Shaping a nanobody against an N-acetyltransferase domain

An exposed strand poses a mixed chemical problem. Its backbone offers hydrogen bonds, while its side chains put nonpolar carbon close to charged groups that are costly to take out of water. This nanobody faced such a site on an N-acetyltransferase domain-containing protein from Bacteroidota. All structures and binding outcomes here were computational estimates, and none was measured.

Target sequence: MKEEFLTIPLVKNETDHQYEITIDGSKAFITYRENPAMITLLHTEVEPALQGNGASTAVIEKTLDAIEQSGKKLNPLCPLVVAYIKRHPEWKRIVTEQSKSLD

Starting nanobody: QVQLVETGGGLVQAGGSLRLSCAASGRTASTYTIAWFRQAPGTEREFVALISSRGSAQYADSVKGRFVISRDNDKNMAYLQMNSLKSEDTAIYYCGASKKYYVGVKITESGYDYWGQGTQVTVSS

Folding the sequences together gives this model.
Amino acid sequence: MKEEFLTIPLVKNETDHQYEITIDGSKAFITYRENPAMITLLHTEVEPALQGNGASTAVIEKTLDAIEQSGKKLNPLCPLVVAYIKRHPEWKRIVTEQSKSLD
Amino acid sequence: QVQLVETGGGLVQAGGSLRLSCAASGRTASTYTIAWFRQAPGTEREFVALISSRGSAQYADSVKGRFVISRDNDKNMAYLQMNSLKSEDTAIYYCGASKKYYVGVKITESGYDYWGQGTQVTVSS
């Protein structure tokens, strides 16, 4: 991710079921579902002020790091997350067995 | 606004246990993430454990397996059960509150807006 995003904290919004970053009042976020063993990432959205500056990459990378730290497995249904993992296949290490065929 | 009061500190022998309590008051106190931090003389406050409003817990590596955080939202209480205490656990323990549940990053005091006054825990050998 761009260096300017490294210090932006990731928030897990348990009310709206989304991982989010906020930059100057605008959000980039990924909606999720969760059970004790697994987090499913559903949809990524970047508010207009953040489009084209790499915010979607930043929120995806931070979310993958947070899921790995939680010890849960990933089910990537969000197309942007799927595309990111295809470009960075090392992240398959946290993907559930059912989702590892991302081709 | 949220007000926080810690209780349960004291002197304990190494290997012993203590249970700290954080009483939270104010409207919407149950919607906050509650965290315990500690501070020894000459150091910054360091993260110990947190619990989100929905009950998700995180722990500093130095306390995993020894400390257990819990909460009772009906009573607006958070608890830190500290087992197998060591001399390096000696510190003033503070509870803090935040509307945000931060994940995937080092937890620091700057993420918390409300603080109690602290309770001393002293572990003797």

Numbering runs sequentially along each chain, without an antibody scheme. At the start, binder Y101 and V103 in the CDR3 loop paired backbone to backbone with target K12 and L10, respectively. Binder K100 and Y102 lay against target V11, and in CDR2, binder S52, R54 and S56 gathered around target E14. Each round mutated the best design so far, called the template.

In round 1, under K100R, Y101F and Y102F, the predicted affinity moved upward, and the variant became the template. The new side chains kept the old partners: R100 met target V11, F101 target K12 and E14, and F102 target P9 and V11. Those contacts evidently needed neither tyrosine hydroxyl. Binder R54 also gained a hydrogen bond to the target E14 backbone, and binder V105 reached target D65, but no single mutation could be credited.

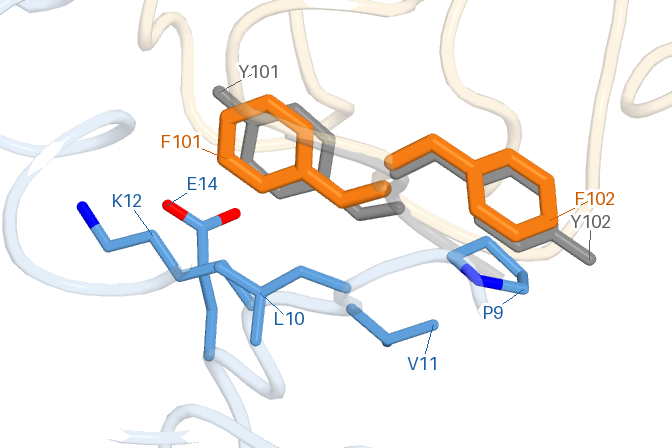
Y101F and Y102F beside target P9, V11, K12 and E14, with old side chains gray, new ones orange and target residues blue. The close-ups each come from a single predicted structure, whose polar contacts are dashed; the text follows the consensus of the predictions, so the two can differ.

In round 2, the computed affinity conferred by S52Y trailed that of the template by a wide margin. The serine had hydrogen-bonded to target E14, whereas the variant could not be placed reliably on the target. Tyrosine also has a hydroxyl, but probably held it too far out, on too bulky a ring.

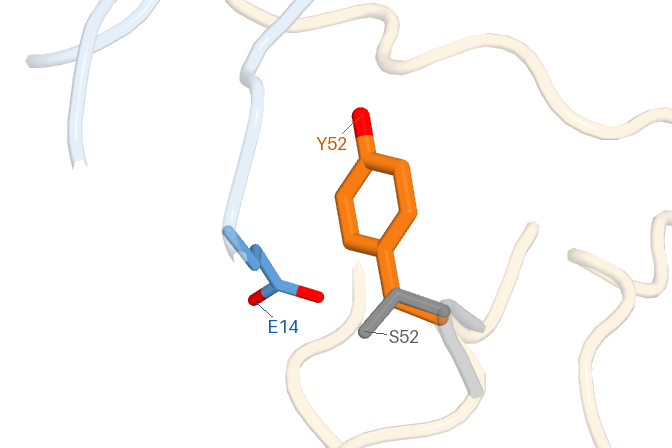
S52Y near target E14, with the variant laid onto the earlier pose.

In round 3, under R54K and F101Y, the modelled interface became stronger, and both mutations were kept. Binder K54 still rested against target E14 without the arginine's bond to its backbone, and Y101 met target K12 and E14 as phenylalanine had. Binder V105 lost target D65. Since contacts were only kept or lost, they did not explain the gain.

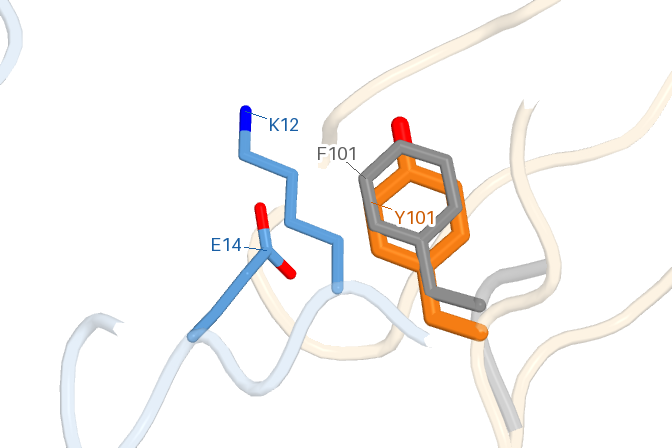
F101Y beside target K12 and E14.

In round 4, the predicted affinity of the variant with Y101W and G104N was far lower than the template's. The binder sat differently: W101 lay against target P9, and its backbone paired with target L10 instead of K12. Binder N104 hydrogen-bonded to the target K12 backbone, where glycine had only grazed target A66 and Q69. Added bulk at either position may have pushed the loop out of register.

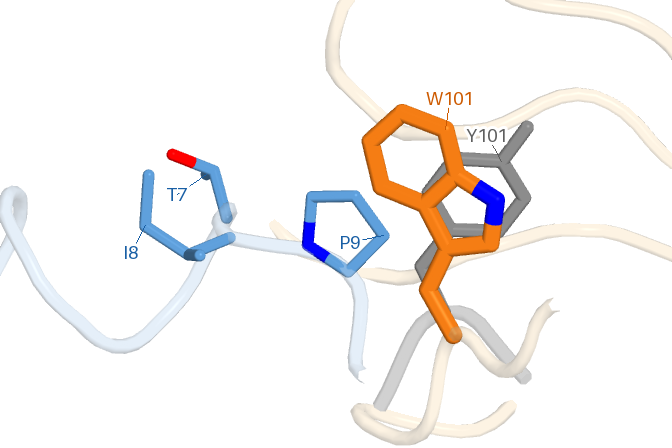
Y101W near target T7, I8 and P9, with the old binder laid onto the new pose.

When round 5 made S52R, S56K and Y101E, expected binding went down sharply, and no trustworthy pose emerged. Positive charges might seem natural partners for target E14, and glutamate for target K12. However, these long, flexible side chains replaced compact hydrogen-bond donors and a ring that lay across both target residues, so fit plausibly mattered more than matching charges.

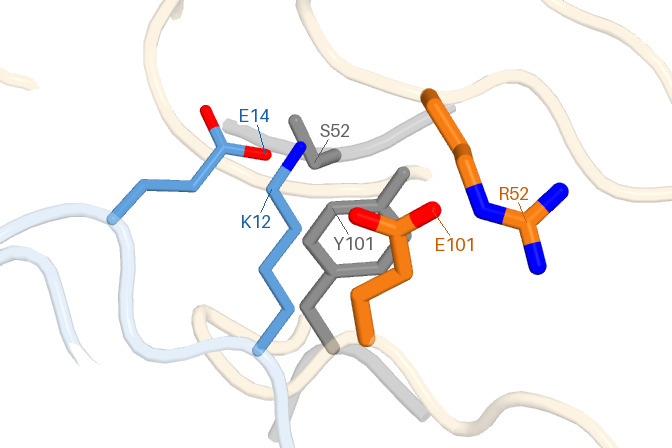
Y101E and S52R near target K12 and E14.

In round 6, S56N with F102Y was predicted to weaken binding greatly. Binder N56 hydrogen-bonded to target E14 as serine had, and Y102 covered target P9 and V11 as phenylalanine had. The unchanged partners left the loss unexplained, although a longer polar side chain can make the same bond with poorer geometry.

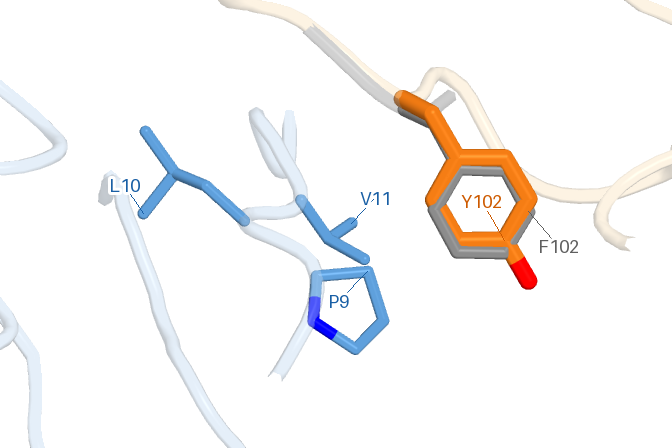
F102Y beside target P9, L10 and V11.

In round 7, under T28D, F102Y and G111L, the computed affinity rose, and all three entered the template. Binder positions 28 and 111 had no lasting contact with the target before or after, Y102 stayed on target P9 and V11, and binder V105 lost a contact with target Q69. The source of the gain was unclear. Still, finding F102Y in an improved design cast suspicion on S56N in the previous round.

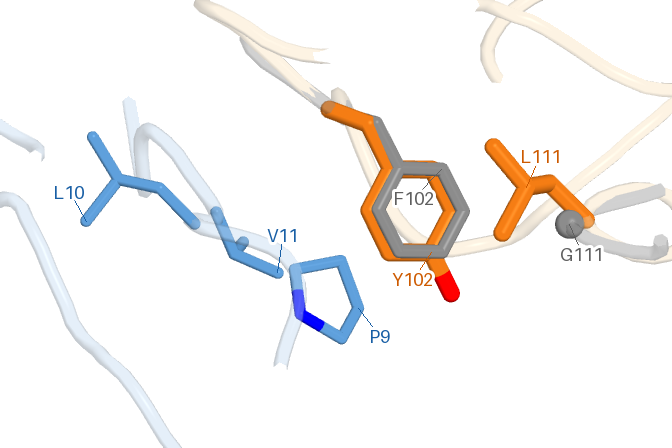
F102Y and G111L, shown with target P9, L10 and V11.

In round 8, the affinity predicted for S56K with G104Y fell far short of the template's. The variant had no dependable pose. It gave up a serine that bonded to target E14 and put a large ring where glycine had skimmed the target helix at A66 and Q69. Either change could have crowded the interface.

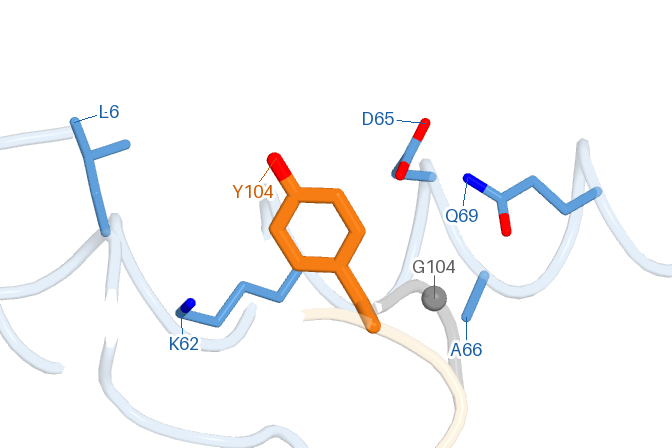
G104Y near target K62, D65, A66 and Q69.

In round 9, under S53K and Y101P, the computed interface became much weaker, and the binder's placement was uncertain. Binder S53 had made no regular contact, whereas Y101 had paired with the backbone of target K12. Proline lacks an amide hydrogen and fits strand pairing poorly, making it the likelier cause, though it was not tested alone.

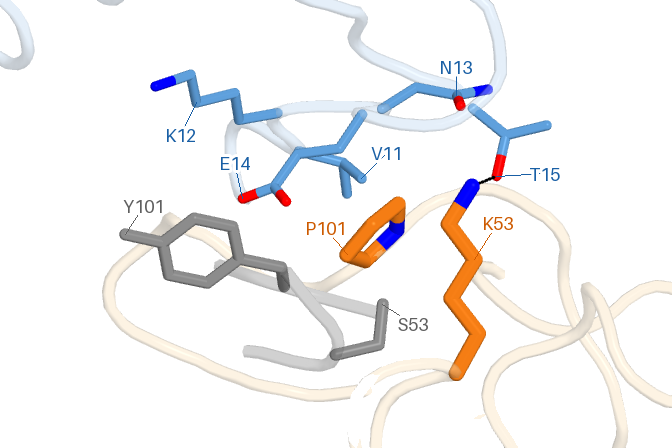
Y101P and S53K near target V11, K12, E14 and T15.

In round 10, the G104L variant's modelled affinity was far below the template's. Glycine had brushed target A66 and Q69, while leucine only brushed Q69, so the added carbon bought no real packing. This lone mutation suggested that the loop needed either glycine's small size beside the helix or its unusual backbone freedom.

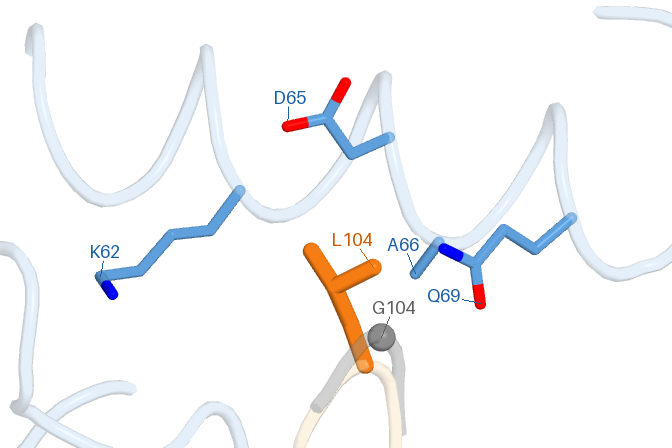
G104L beside target K62, D65, A66 and Q69.

When round 11 introduced V103M and G104T, predicted binding dropped steeply. Binder M103 kept the backbone bond to target L10 and contact with target L10, K12 and A66, but lost valine's contact with target Y19. Binder T104 lightly met target P9 and L10 instead of the helix. A short, branched side chain may have suited position 103 better, but losing the glycine could also have explained the result.

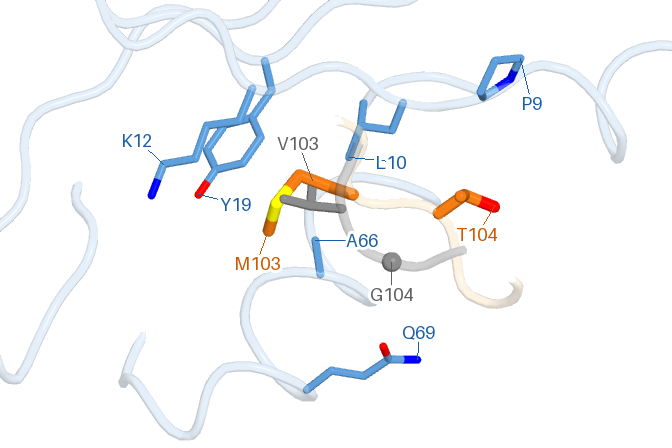
V103M and G104T among target P9, L10, K12, Y19 and A66.

In round 12, S56N with G104E was computed to weaken binding severely. Binder N56 retained the hydrogen bond to target E14. Unlike glycine, E104 pressed against target L10, K62 and A66 and formed a salt bridge with that lysine, but it also approached the negative charge of target D65. Repulsion, the missing glycine or the asparagine may have outweighed the new contacts.

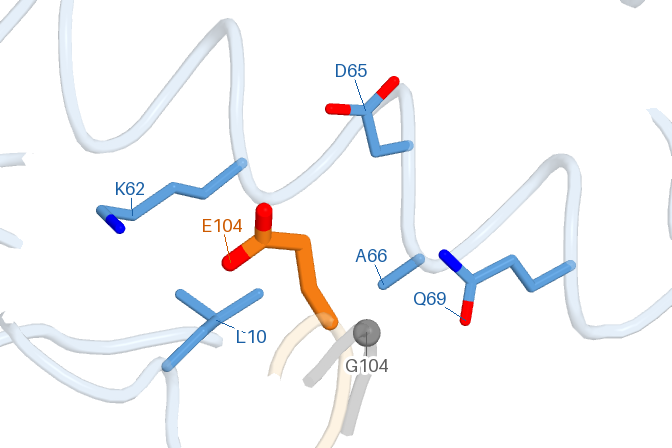
G104E among target L10, K62, D65 and A66.

In round 13, under K54R, R100K and G104N, the expected affinity moved downward. Binder R54 regained its bond to the target E14 backbone, K100 stayed on target V11, and N104 settled against target L10 and A66. The richer contacts did not account for the decline, which might have reflected a cost of replacing glycine or of swapping the basic residues.

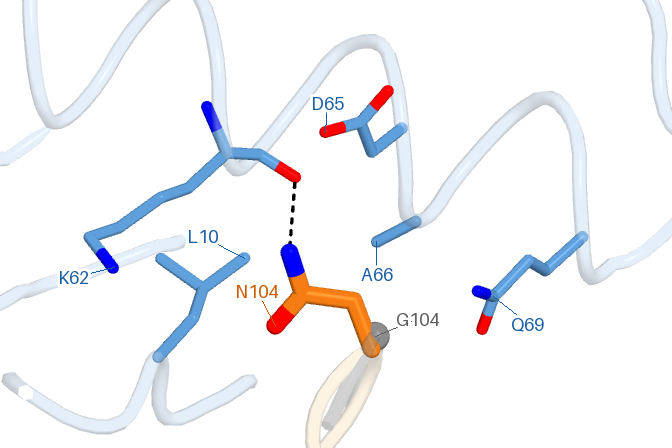
G104N beside target L10, D65, A66 and Q69.

In round 14, the modelled affinity conferred by S53Q trailed the template's. Serine had made no persistent contact, while glutamine just reached target E14 and T15, and binder K54 gained a backbone hydrogen bond to target E14. Such glancing contact perhaps failed to repay the cost of confining a longer polar side chain.

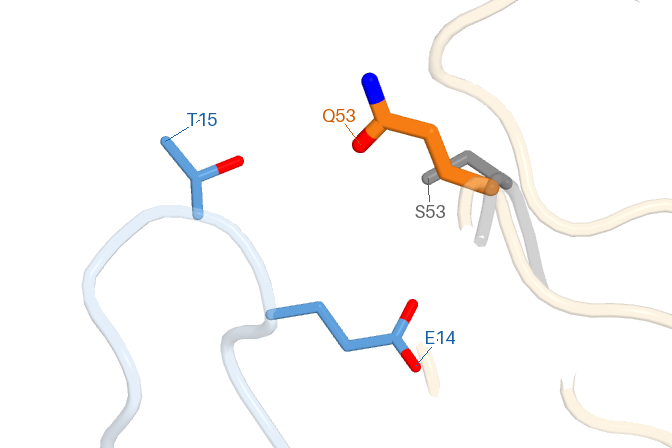
S53Q near target E14 and T15.

In round 15, under V105M, the predicted interface became stronger, and the mutation joined the template. Valine had lacked a steady partner, but methionine lay against target P9, which binder Y102 also touched. Its longer, flexible, nonpolar side chain probably spanned the gap to the proline ring and extended the hydrophobic patch.

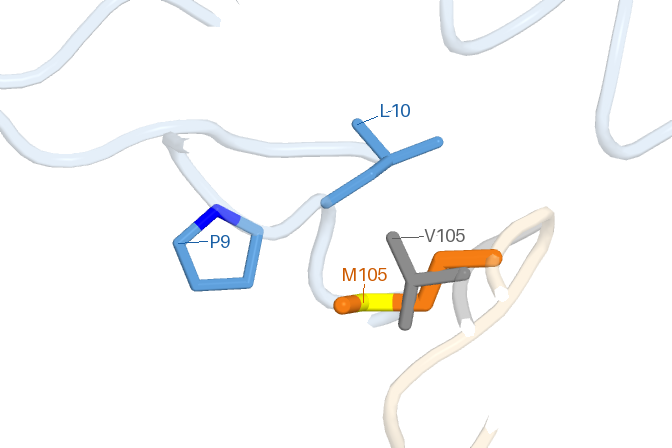
V105M beside target P9 and L10.

In round 16, the variant carrying S56A, Y101F and V103N had a much lower computed affinity than the template, and no reliable pose. Alanine removed a hydroxyl that had bonded to target E14, and asparagine put a polar amide where valine had nestled among target L10, K12, Y19 and A66. These seemed likelier causes than F101, which had been tolerated in round 1.

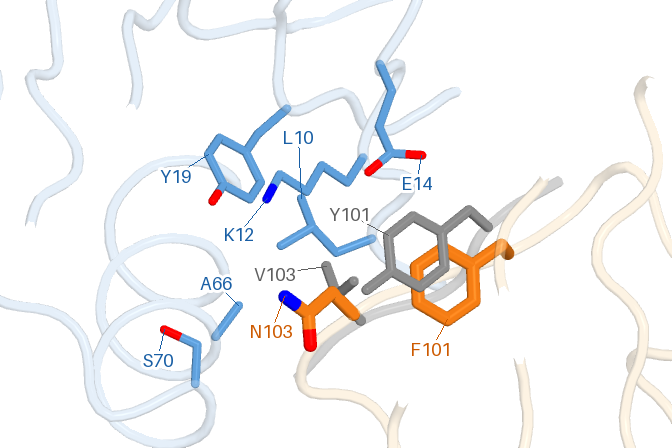
V103N and Y101F near target L10, K12, E14, Y19 and A66, with the variant laid onto the earlier pose.

When round 17 made K54R, G104N and M105T, expected binding fell a long way. Binder R54 stayed against target E14, but T105 gave up methionine's contact with target P9 and only grazed target Q69. Binder N104 met that proline instead. Earlier single mutations had favored both G104 and M105, so removing them probably contributed.

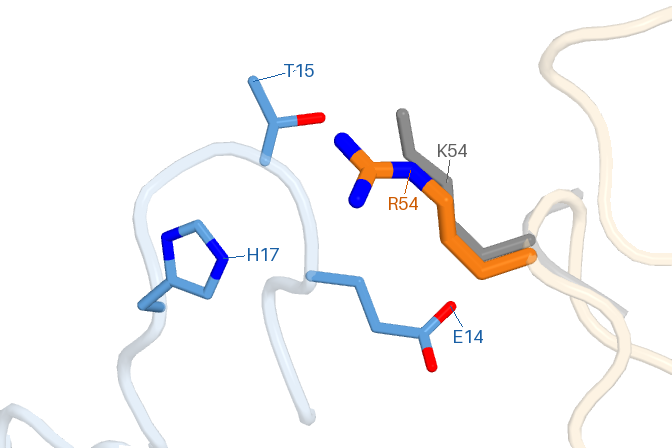
K54R near target E14, T15 and H17.

In round 18, Y101S was predicted to weaken binding greatly. Serine preserved the backbone bond to target K12 but lost the ring's packing against target K12 and E14. Binder M105 shifted from target P9 to D65, and binder K64 gained a hydrogen bond to target Q69. Backbone pairing was apparently insufficient without a ring covering the carbon stems of the charged side chains.

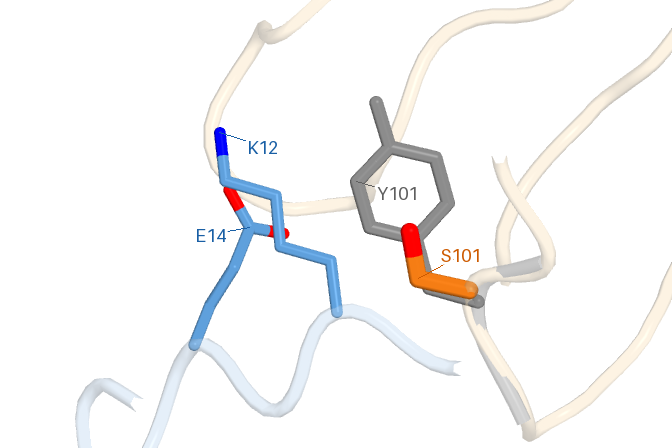
Y101S beside target K12 and E14.

In round 19, under S56Y, the modelled affinity moved far downward. The serine's hydrogen bond to target E14 disappeared, tyrosine found no consistent partner, and the binder adopted another pose. As at binder position 52, a ring was probably too large to substitute for serine.

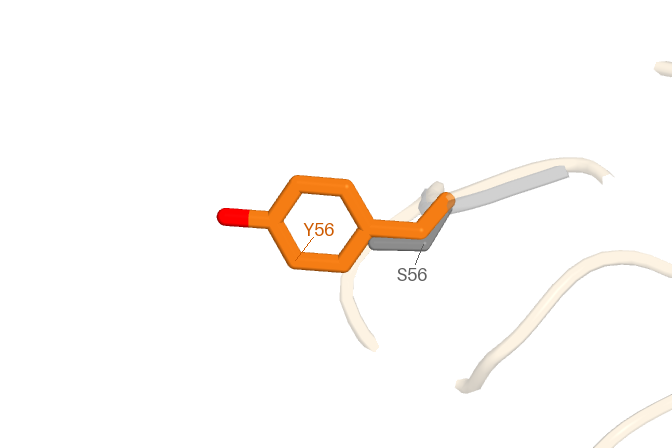
S56Y, with the old binder laid onto the new pose and no target residue near enough to draw.

The best design was the template established in round 15, predicted to bind far better than the start and with a confidently modelled interface. It carried T28D, R54K, K100R, V105M and G111L, while positions 101 and 102 had returned to tyrosine.

Final nanobody: QVQLVETGGGLVQAGGSLRLSCAASGRDASTYTIAWFRQAPGTEREFVALISSKGSAQYADSVKGRFVISRDNDKNMAYLQMNSLKSEDTAIYYCGASKRYYVGMKITESLYDYWGQGTQVTVSS

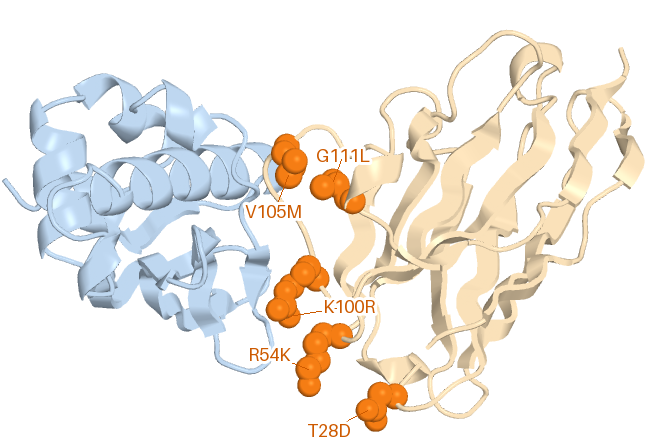
The whole final complex, with the target pale blue, the binder pale orange and side chains that differ from the start as orange spheres.

Overall, the predictions favored a CDR3 whose backbone paired with target K12 and L10 through binder positions 101 and 103. They favored tyrosine or phenylalanine at 101 over target K12 and E14, either ring at 102 over target P9 and V11, and compact, nonpolar valine at 103, although that valine was never changed alone. Glycine was preferred at binder position 104, and methionine at 105 to reach target P9. In CDR2, small hydroxyl donors at 52 and 56 suited target E14. Binder K54 and R100 added packing, but their individual benefits were never isolated, nor were those of D28 and L111.

The predictions argued against bulky replacements for the CDR2 serines, against losing the ring at 101, and against every side chain tried at 104. Extra hydrogen bonds or complementary charges did not rescue variants that disturbed these features.